The target is a Knr4/Smi1-like domain-containing protein from Bacillales.

Target sequence: MMWVLAKPLENMKLLKEFEEKNSIQFPKSYIEVVANYNYGRPRPNTFDTDQTKERIAKALLSFNKNHLENIWHTYDAVLKQLPADAYPFMIDQFGNYVCFYYDPLLDSPSIILFDLESQKVEKVADTFEQFLTVFYEL

Starting nanobody, numbered sequentially along the chain: QVQLQESGGGLVQAGGSLRLSCVASGRIGNIKVMVWFRQAPGKERKFVAAILPRGTRYAESVKGRFTISRDNAKNTVHLQMNSLKPEDTAVYYCHSKVLGSSESYWGKGTQVTVSS

Predicted starting complex, target first:
């Protein structure tokens, strides 16, 4: 897979600020992707969940606060609807969110899709590294 | 660099209540997650309750009886334990961590004994 249409990250401190504000630690592989491909769009962009086939990813949420689909505004906008342990990092083509899911009993987050319309949580992957392998071409 | 100290344990009759406290000190700037575990003699340590930045979690065996809360001004987390049962008898440990990390800190534990 590859990332296209990325826009340069303004400052690496923005990732640390989000981590500190929310008392989470992002996977190192995600930090590397954002460092190089902030606001990037995955290609191929189709993926399945445990409940739904052919979900279509749009873009990583940007850490730059002036971008339309940024993680700061997104988190504030959907905070009350999200599961308590979920943190959005990617938007799909229909306004749903791919999120890190932090189980306090585990050392690393899993990957879920939160469907805003149905309010359902759908499992995508056990790790961010695995998530990078789920994309396929239709 | 983080020290955790539990207090509030003791002996109580079944149906009674106790309030545990966990005070954090040292370099606590990034610690927003606090978890209570308990360990009965000869048993493995089990999850009881967690307080997270946006909510709380409870083990099914304690839901409706235990309430976790936080006093950020005092860097203290409380576990209010109501309707106590003999099977709640254990050493209760507080545990702090950053979500997504293996780095964690443990208190020394406080004994809770529930008599029939």
């Amino acid at each position: 897979m590859m990332w296209v249409l990325a826009k340069p990250l303004e400052n690496m401190k923005l990732l640390k600020e989000f981590e500190e504000k929310n008392s989470i630690q992002f996977p190192k592989s995600y930090i590397e992707v954002v460092a190089n491909y902030n606001y990037g769009r995955p290609r191929p962009n189709t993926f399945d969940t445990d409940q739904t086939k052919e979900r279509i990813a749009k873009a990583l949420l940007s850490f730059n606060k002036n971008h339309l689909e940024n993680i700061w505004h997104t988190y504030d906008a959907v905070l009350k609807q999200l599961p308590a342990d979920a943190y959005p990092f990617m938007i799909d083509q229909f306004g749903n969110y791919v999120c890190f899911y932090y189980d306090p009993l585990l050392d690393s987050p899993s990957i879920i899709l939160f469907d805003l319309e149905s309010q359902k949580v759908e499992k995508v992957a056990d790790t961010f590294e695995q998530f990078l392998t789920v994309f396929y071409e239709l | 660099q983080v020290q955790l100290q539990e207090s509030g344990g003791g002996l109580v009759q079944a149906g009674g209540s106790l309030r545990l406290s966990c005070v954090a000190s040292g370099r606590i700037g990034n610690i927003k997650v606090m978890v209570w575990f308990r360990q009965a003699p000869g048993k493995e340590r089990k999850f009881v309750a967690a307080i997270l930045p946006r909510g709380t979690r409870y083990a099914e065996s304690v839901k409706g009886r235990f309430t976790i809360s936080r006093d950020n001004a005092k860097n203290t987390v409380h576990l209010q334990m109501n309707s106590l049962k003999p099977e709640d008898t254990a050493v209760y440990y507080c545990h702090s961590k950053v979500l997504g990390s293996s780095e964690s800190y443990w208190g020394k534990g406080t004994q809770v004994t529930v008599s029939s």

All structures and binding outcomes here are predictions drawn from modelled interfaces, not measurements.

## Step 1: Positions 54 and 57

Two mutations are made in the binder's CDR2 loop, arginine 54 to lysine and arginine 57 to serine. Arg54 lies against target Tyr75, Leu79 and Ala84, with hydrogen bonds to Tyr75 and the backbone of Pro83, Ala84 and Ala86, while Arg57 forms a salt bridge with target Asp85.

The pair brings a large predicted loss, and the starting design is kept. The variant cannot be placed reliably on the target. Lysine offers fewer hydrogen bonds than arginine and serine cannot form a salt bridge, so either could be responsible.

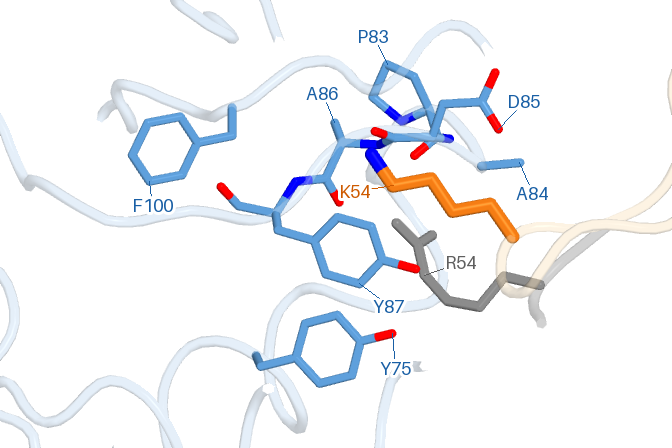
Arginine 54 to lysine, overlaid on the earlier pose, with the old side chain gray, the new one orange and target residues, including Tyr75 and Ala84, blue. Here and below, any dashes link polar atoms that lie close in one sampled model; a bond that most other predictions lack is treated as absent in the text.

## Step 2: Position 55

Glycine 55 to leucine adds a side chain at a CDR2 position that has no stable contact with the target.

The variant scores below the starting design and is dropped. Leu55 does reach target Ala84, but this small hydrophobic contact may not repay the cost of fitting a branched side chain into the loop.

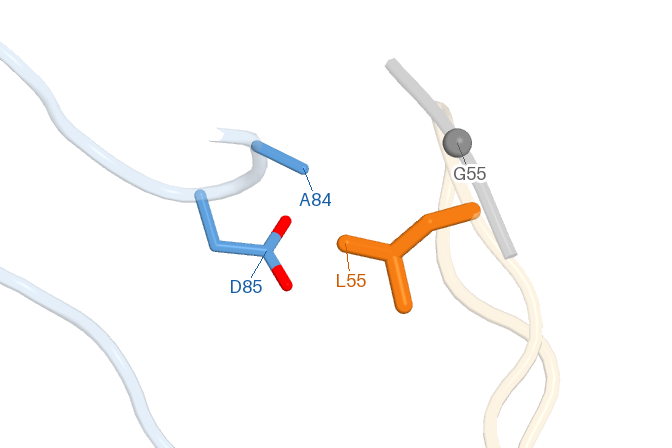
Glycine 55 to leucine, beside target Ala84 and Asp85.

## Step 3: Position 100

In CDR3, the mutation is glycine 100 to aspartate. The glycine only grazes target Gln25, Tyr102, Asp107, Ser108 and Pro109.

A large predicted loss rules the mutation out, and no dependable binding arrangement emerges. There may be too little room for a side chain, and a negative charge near target Asp107 could add to the difficulty.

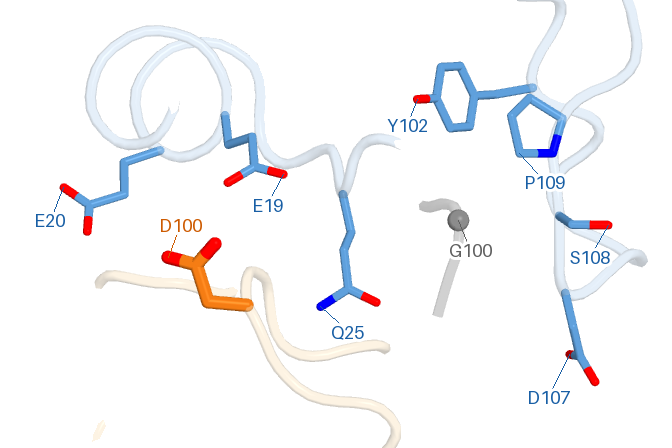
Glycine 100 to aspartate, overlaid on the earlier pose near target Gln25, Tyr102 and Asp107.

## Step 4: Position 30

Asparagine 30 to aspartate alters a CDR1 residue that brushes target Glu20 and Ser23.

The prediction is essentially unchanged, so Asn30 stays. Aspartate retains only a faint contact with target Ser23, suggesting that this peripheral position contributes little.

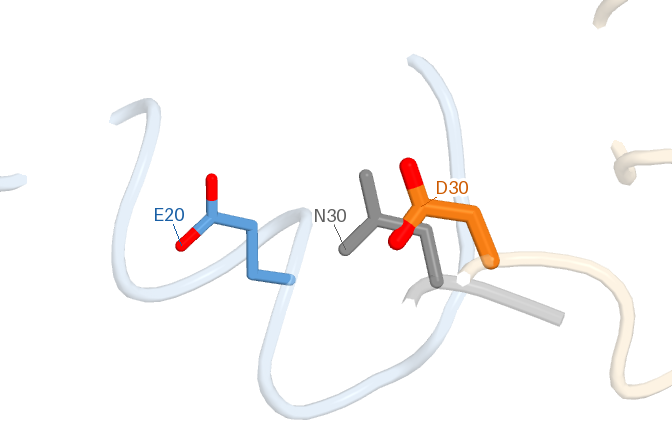
Asparagine 30 to aspartate, near target Glu20.

## Step 5: Position 100

Glycine 100 to lysine places a positive charge where the binder lightly meets target Gln25, Tyr102 and Asp107 through Pro109.

This variant scores far below the starting design and is discarded, with no reliable pose to inspect. Since both charges are disfavored, the likelier requirement is glycine's small size or backbone flexibility.

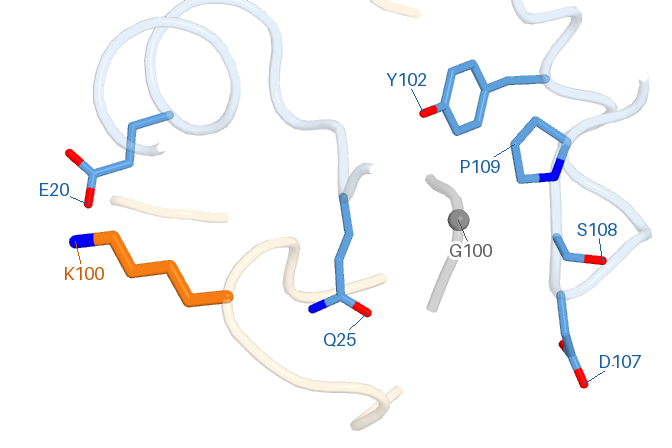
Glycine 100 to lysine, overlaid on the earlier pose near target Gln25, Asp107 and Pro109.

## Step 6: Position 53

Proline 53 to asparagine changes a CDR2 residue in marginal contact with target Asn22 and Tyr87.

The result is a predicted gain, making this the best design so far. Asn53 hydrogen-bonds to target Tyr87 and the backbone of Asn22, and its own backbone bonds to target Asp85. Binder Leu52 and Leu99 now meet that aspartate and Lys97 rests against target Pro104, although Arg57 loses its salt bridge. The benefit plausibly comes from two features that proline lacks, a polar side chain and a backbone NH able to donate a hydrogen bond.

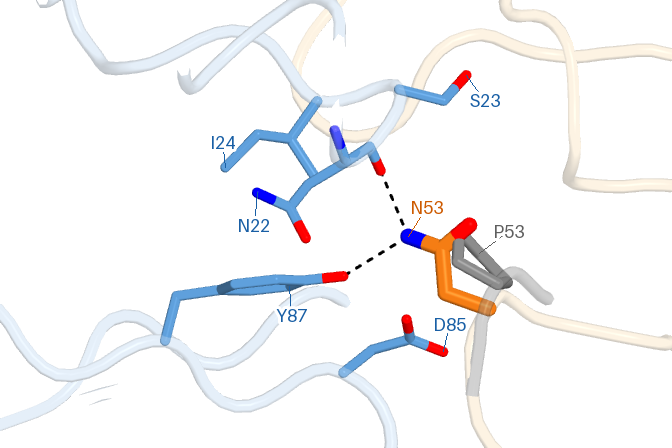
Proline 53 to asparagine, with target Asn22, Asp85 and Tyr87.

## Step 7: Positions 55 and 101

Glycine 55 to threonine in CDR2 is combined with serine 101 to isoleucine in CDR3. Gly55 now skims target Ala84, and Ser101 shares a backbone hydrogen bond with target Asp107.

Together they score far below the Asn53 design, and neither is retained. The modelled placement is uncertain. Both new residues branch close to the backbone and could strain their loops, but their effects cannot be separated.

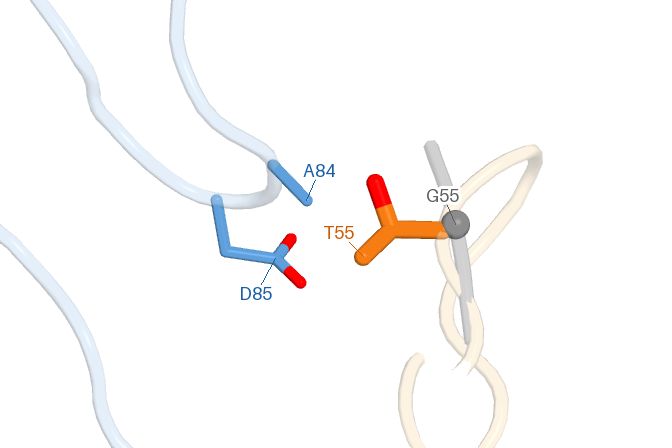
Glycine 55 to threonine, overlaid on the earlier pose beside target Ala84 and Asp85.

## Step 8: Positions 54 and 102

This step pairs arginine 54 to alanine with serine 102 to phenylalanine. Binder Arg54 contacts target Tyr75, Leu79 and Ala84 and hydrogen-bonds to Tyr75 and nearby backbone, whereas Ser102, in CDR3, hardly reaches target Asp107.

The predicted loss is large, and the pair is set aside. No convincing complex is obtained. Removing the arginine's network is a plausible cause, though the bulky phenylalanine may also interfere.

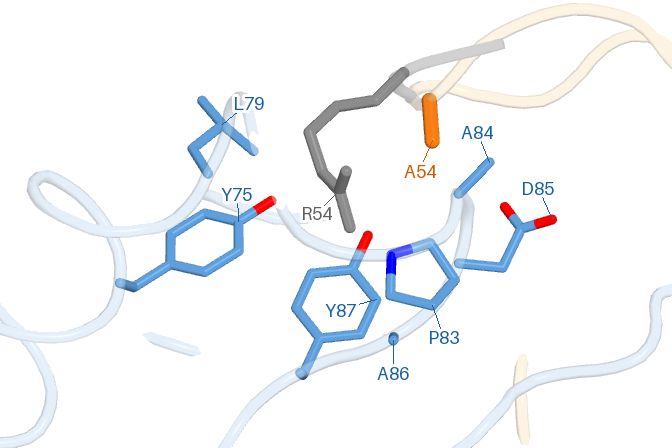
Arginine 54 to alanine, with target Tyr75, Leu79 and Ala84.

## Step 9: Position 55

Glycine 55 to histidine introduces a polar ring where CDR2 only just touches target Ala84.

The variant scores above the best design so far and replaces it. His55 nestles against target Ala84, Asp85, Tyr101, Asp103 and Pro104. It hydrogen-bonds to target Tyr101 and the backbone of Tyr102, while its own backbone bonds to Asp85.

The binder also shifts, bringing its Val33 and Ala50 onto target Pro104 and its Leu52 onto target Tyr102. In exchange, binder Phe37 leaves target Leu105, and Arg54 releases target Leu79 and Pro83. Histidine probably suits the site because its compact ring can both pack and hydrogen-bond, linking two stretches of the target.

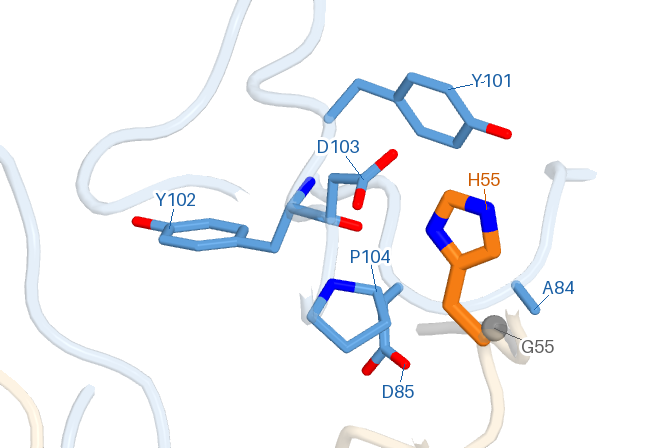
Glycine 55 to histidine, with the old binder overlaid on the new pose, among target Asp85, Tyr101, Tyr102 and Pro104.

## Step 10: Positions 54 and 55

Arginine 54 to lysine accompanies histidine 55 to tyrosine. Both original residues touch target Ala84 and bond through their backbones to Asp85, and the histidine also engages target Tyr101 through Pro104.

A large predicted loss follows, so both original residues remain. The variant has no trustworthy pose. Tyrosine may be too long to reproduce histidine's hydrogen bonds, but the lysine could equally contribute.

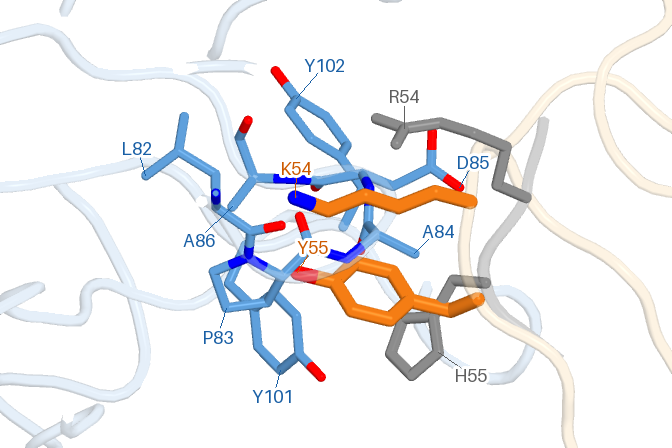
Histidine 55 to tyrosine and arginine 54 to lysine, overlaid on the earlier pose near target Ala84, Asp85 and Tyr101.

## Step 11: Position 55

Histidine 55 to methionine exchanges the ring that bonds to target Tyr101 and the Tyr102 backbone for a flexible, largely nonpolar chain.

Methionine scores far below histidine and is not adopted. With the binder's position unresolved, the reason can only be inferred, but similar bulk appears to be no substitute for the ring's shape and polar atoms.

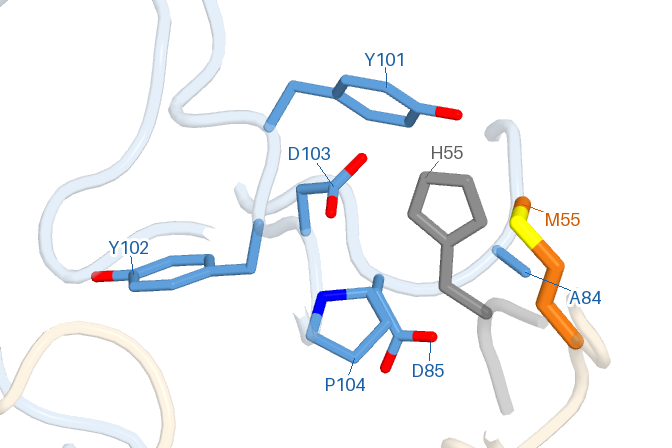
Histidine 55 to methionine, with target Asp85, Tyr101 and Tyr102.

## Step 12: Position 53

Asparagine 53 to serine shortens a binder residue that now hydrogen-bonds to the backbone of target Asn22 and holds target Asp85 through both side chain and backbone.

The mutation produces a large predicted loss, and Asn53 is kept. Ser53 makes no lasting contact, and the binder moves. Its Asn30, Lys32 and Arg54 find target Ser23, Lys21 and Leu79, respectively, but Val33, Ala50 and Leu52 lose packing at target Pro104 and Tyr102. Serine is probably too short to bridge the target's Asn22 and Asp85.

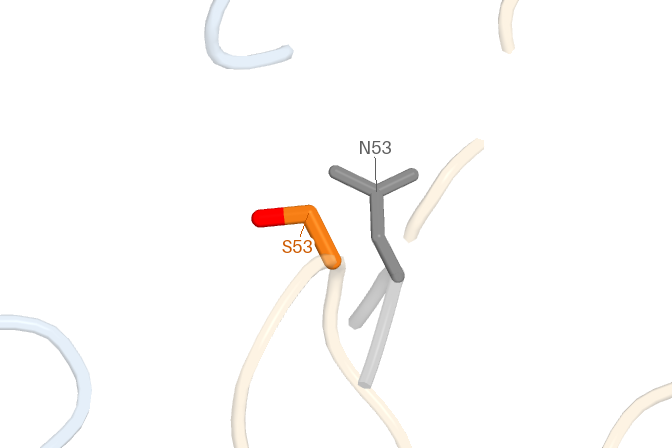
Asparagine 53 to serine, with the old binder overlaid on the new pose and no target residue close enough to draw.

## Step 13: Position 54

Arginine 54 to tyrosine is tested alone. In the current pose, the arginine lies against target Ala84 and its backbone bonds to target Asp85.

The variant scores far below the best design so far and is rejected. Tyr54 settles on target Leu79 in a shifted complex. CDR3 gains contacts with target Ser23, Ile24 and Leu106, but the same packing at Pro104 and Tyr102 is lost as in the previous step. Arginine may therefore help set the binder's orientation more than its modest contacts suggest.

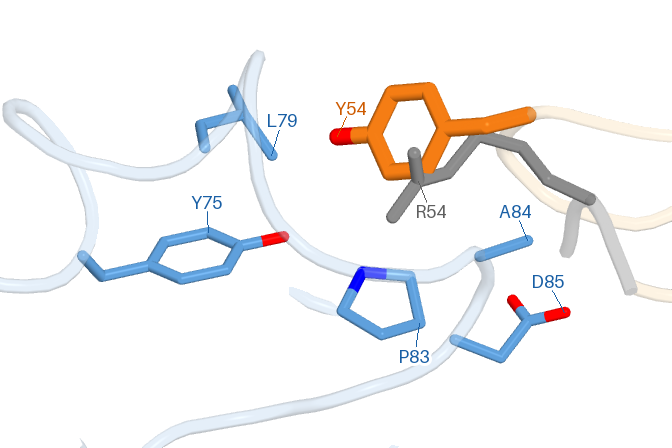
Arginine 54 to tyrosine, with target Leu79, Ala84 and Asp85.

## Step 14: Positions 30 and 55

Asparagine 30 to serine is made together with histidine 55 to alanine. Asn30 has no persistent target contact, while His55 spans target Ala84, Asp85 and Tyr101 through Pro104.

The outcome is a predicted loss, and neither mutation is carried forward. Ser30 remains unengaged. Ala55 preserves the contacts with target Ala84 and Asp85 but loses the rest. That lost reach is the likelier cause, although this step does not isolate it.

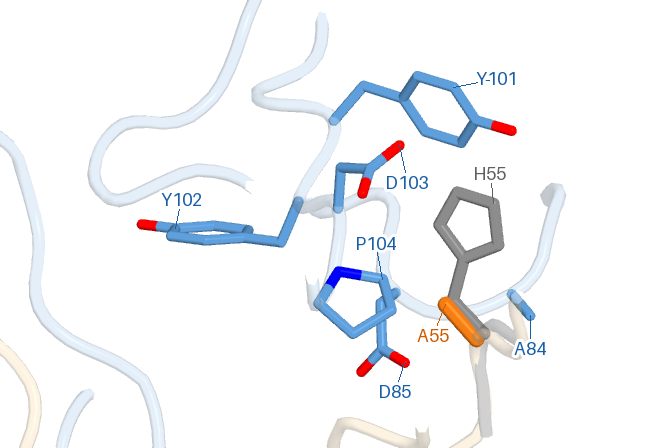
Histidine 55 to alanine, with target Ala84, Asp85 and Tyr101.

## Step 15: Position 50

Alanine 50 to glutamine enlarges a CDR2 residue that sits against target Pro104.

Glutamine scores far below alanine, which is retained. No well-defined pose is found, possibly because a long polar side chain cannot fit where a methyl group meets the proline ring.

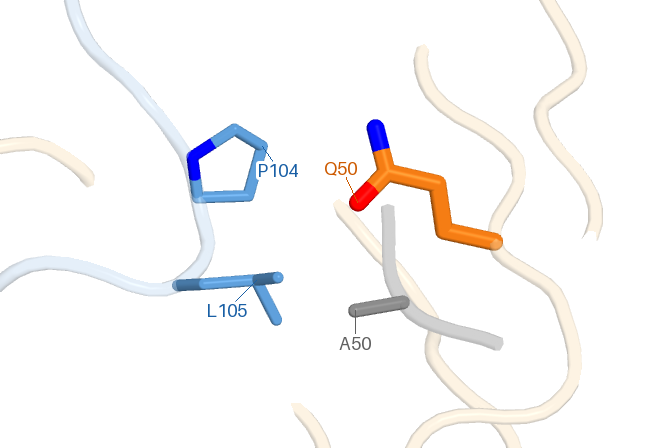
Alanine 50 to glutamine, near target Pro104 and Leu105.

## Step 16: Positions 29 and 99

Glycine 29 to serine in CDR1 is combined with leucine 99 to tyrosine in CDR3. Gly29 has no regular partner on the target, and Leu99 by now only brushes target Gln25 and Asp107.

The pair yields a predicted gain, and both mutations enter the best design so far. Ser29 still lacks a stable contact, whereas Tyr99 lies against target Tyr102, Leu106, Asp107 and Ser108 and hydrogen-bonds to the Ser108 backbone. A broad ring with a polar tip plausibly suits this loop, but neither mutation is tested alone, so the gain belongs to the pair.

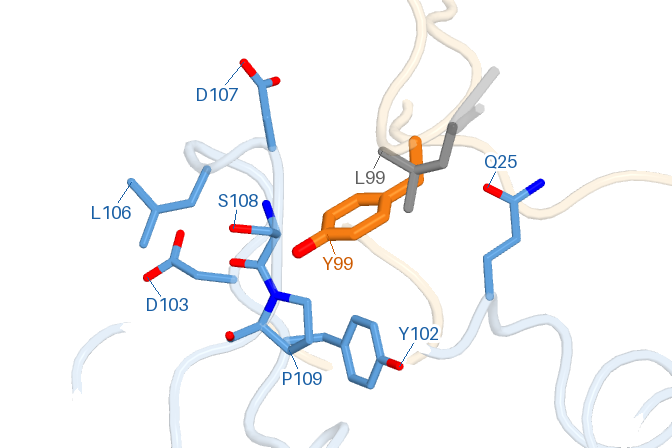
Leucine 99 to tyrosine, with target Tyr102, Leu106, Asp107 and Ser108.

## Step 17: Position 32

Lysine 32 to tryptophan replaces a CDR1 residue that no longer makes consistent contact with the target.

The variant scores below the best design so far, so lysine stays. Tryptophan does not engage the target either, and the contacts leave this loss unexplained.

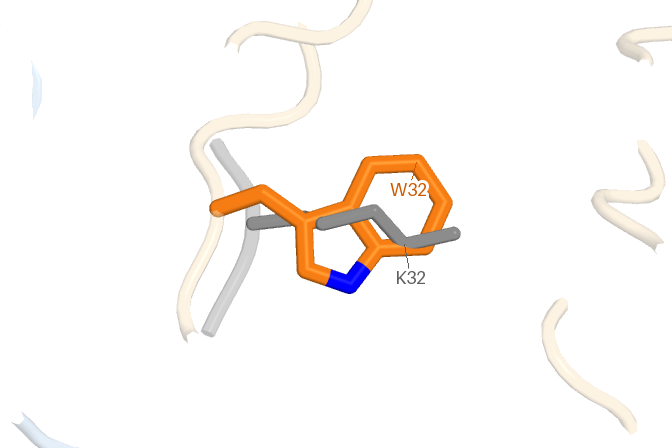
Lysine 32 to tryptophan, with no target residue near enough to show.

## Step 18: Position 99

Tyrosine 99 to aspartate removes the binder ring that lies along target Tyr102 and Leu106 through Ser108.

The predicted loss is large, and Tyr99 is kept. The variant cannot be positioned with confidence. Aspartate probably gives up the aromatic packing while bringing a like charge close to target Asp107.

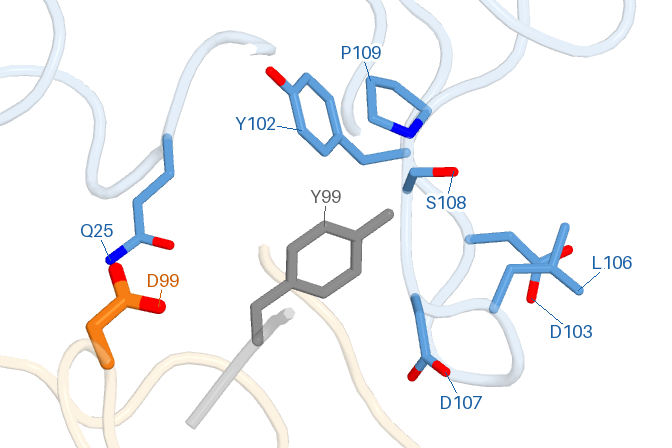
Tyrosine 99 to aspartate, overlaid on the earlier pose near target Tyr102, Asp107 and Ser108.

## The resulting design

The best design overall comes from step 16 and scores far above the starting nanobody, with a confidently modelled interface. It carries glycine 29 to serine, proline 53 to asparagine, glycine 55 to histidine and leucine 99 to tyrosine.

Final sequence: QVQLQESGGGLVQAGGSLRLSCVASGRISNIKVMVWFRQAPGKERKFVAAILNRHTRYAESVKGRFTISRDNAKNTVHLQMNSLKPEDTAVYYCHSKVYGSSESYWGKGTQVTVSS

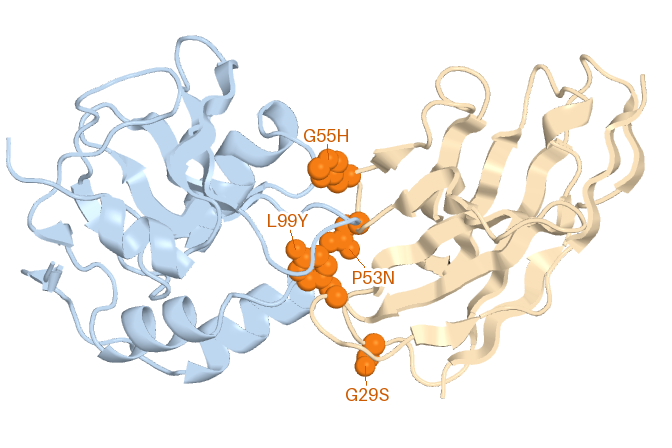
The whole final complex, with the target pale blue, the binder pale orange and side chains that differ from the start shown as orange spheres.

The predictions favor a binder whose CDR2 carries the interface, with the backbone of positions 53 to 55 hydrogen-bonding to target Asp85. Asparagine at 53 reaches the target backbone at Asn22 and Ser23, arginine is preferred at 54, and histidine at 55 supplies a compact polar ring that bonds to target Tyr101 and Tyr102.

Around this core, the favored design covers target Pro104 with nonpolar Val33, Ala50 and Leu52, and target Leu105 with Phe47, while binder Ile31 rests on target Ser23 through Gln25. Positive side chains at binder positions 57 and 97 pair with target Asp103 and Asp107, and a tyrosine at 99 adds aromatic packing along the same loop.

The predictions disfavor a long polar residue at binder position 50, shortening Asn53, an aromatic ring in place of Arg54 or Lys32, replacing His55, and a negative charge at 99. Either charge at 100 is also disfavored, at least in the starting design. Overall, they favor side chains that combine a close fit with well-placed hydrogen bonds over those that simply add bulk.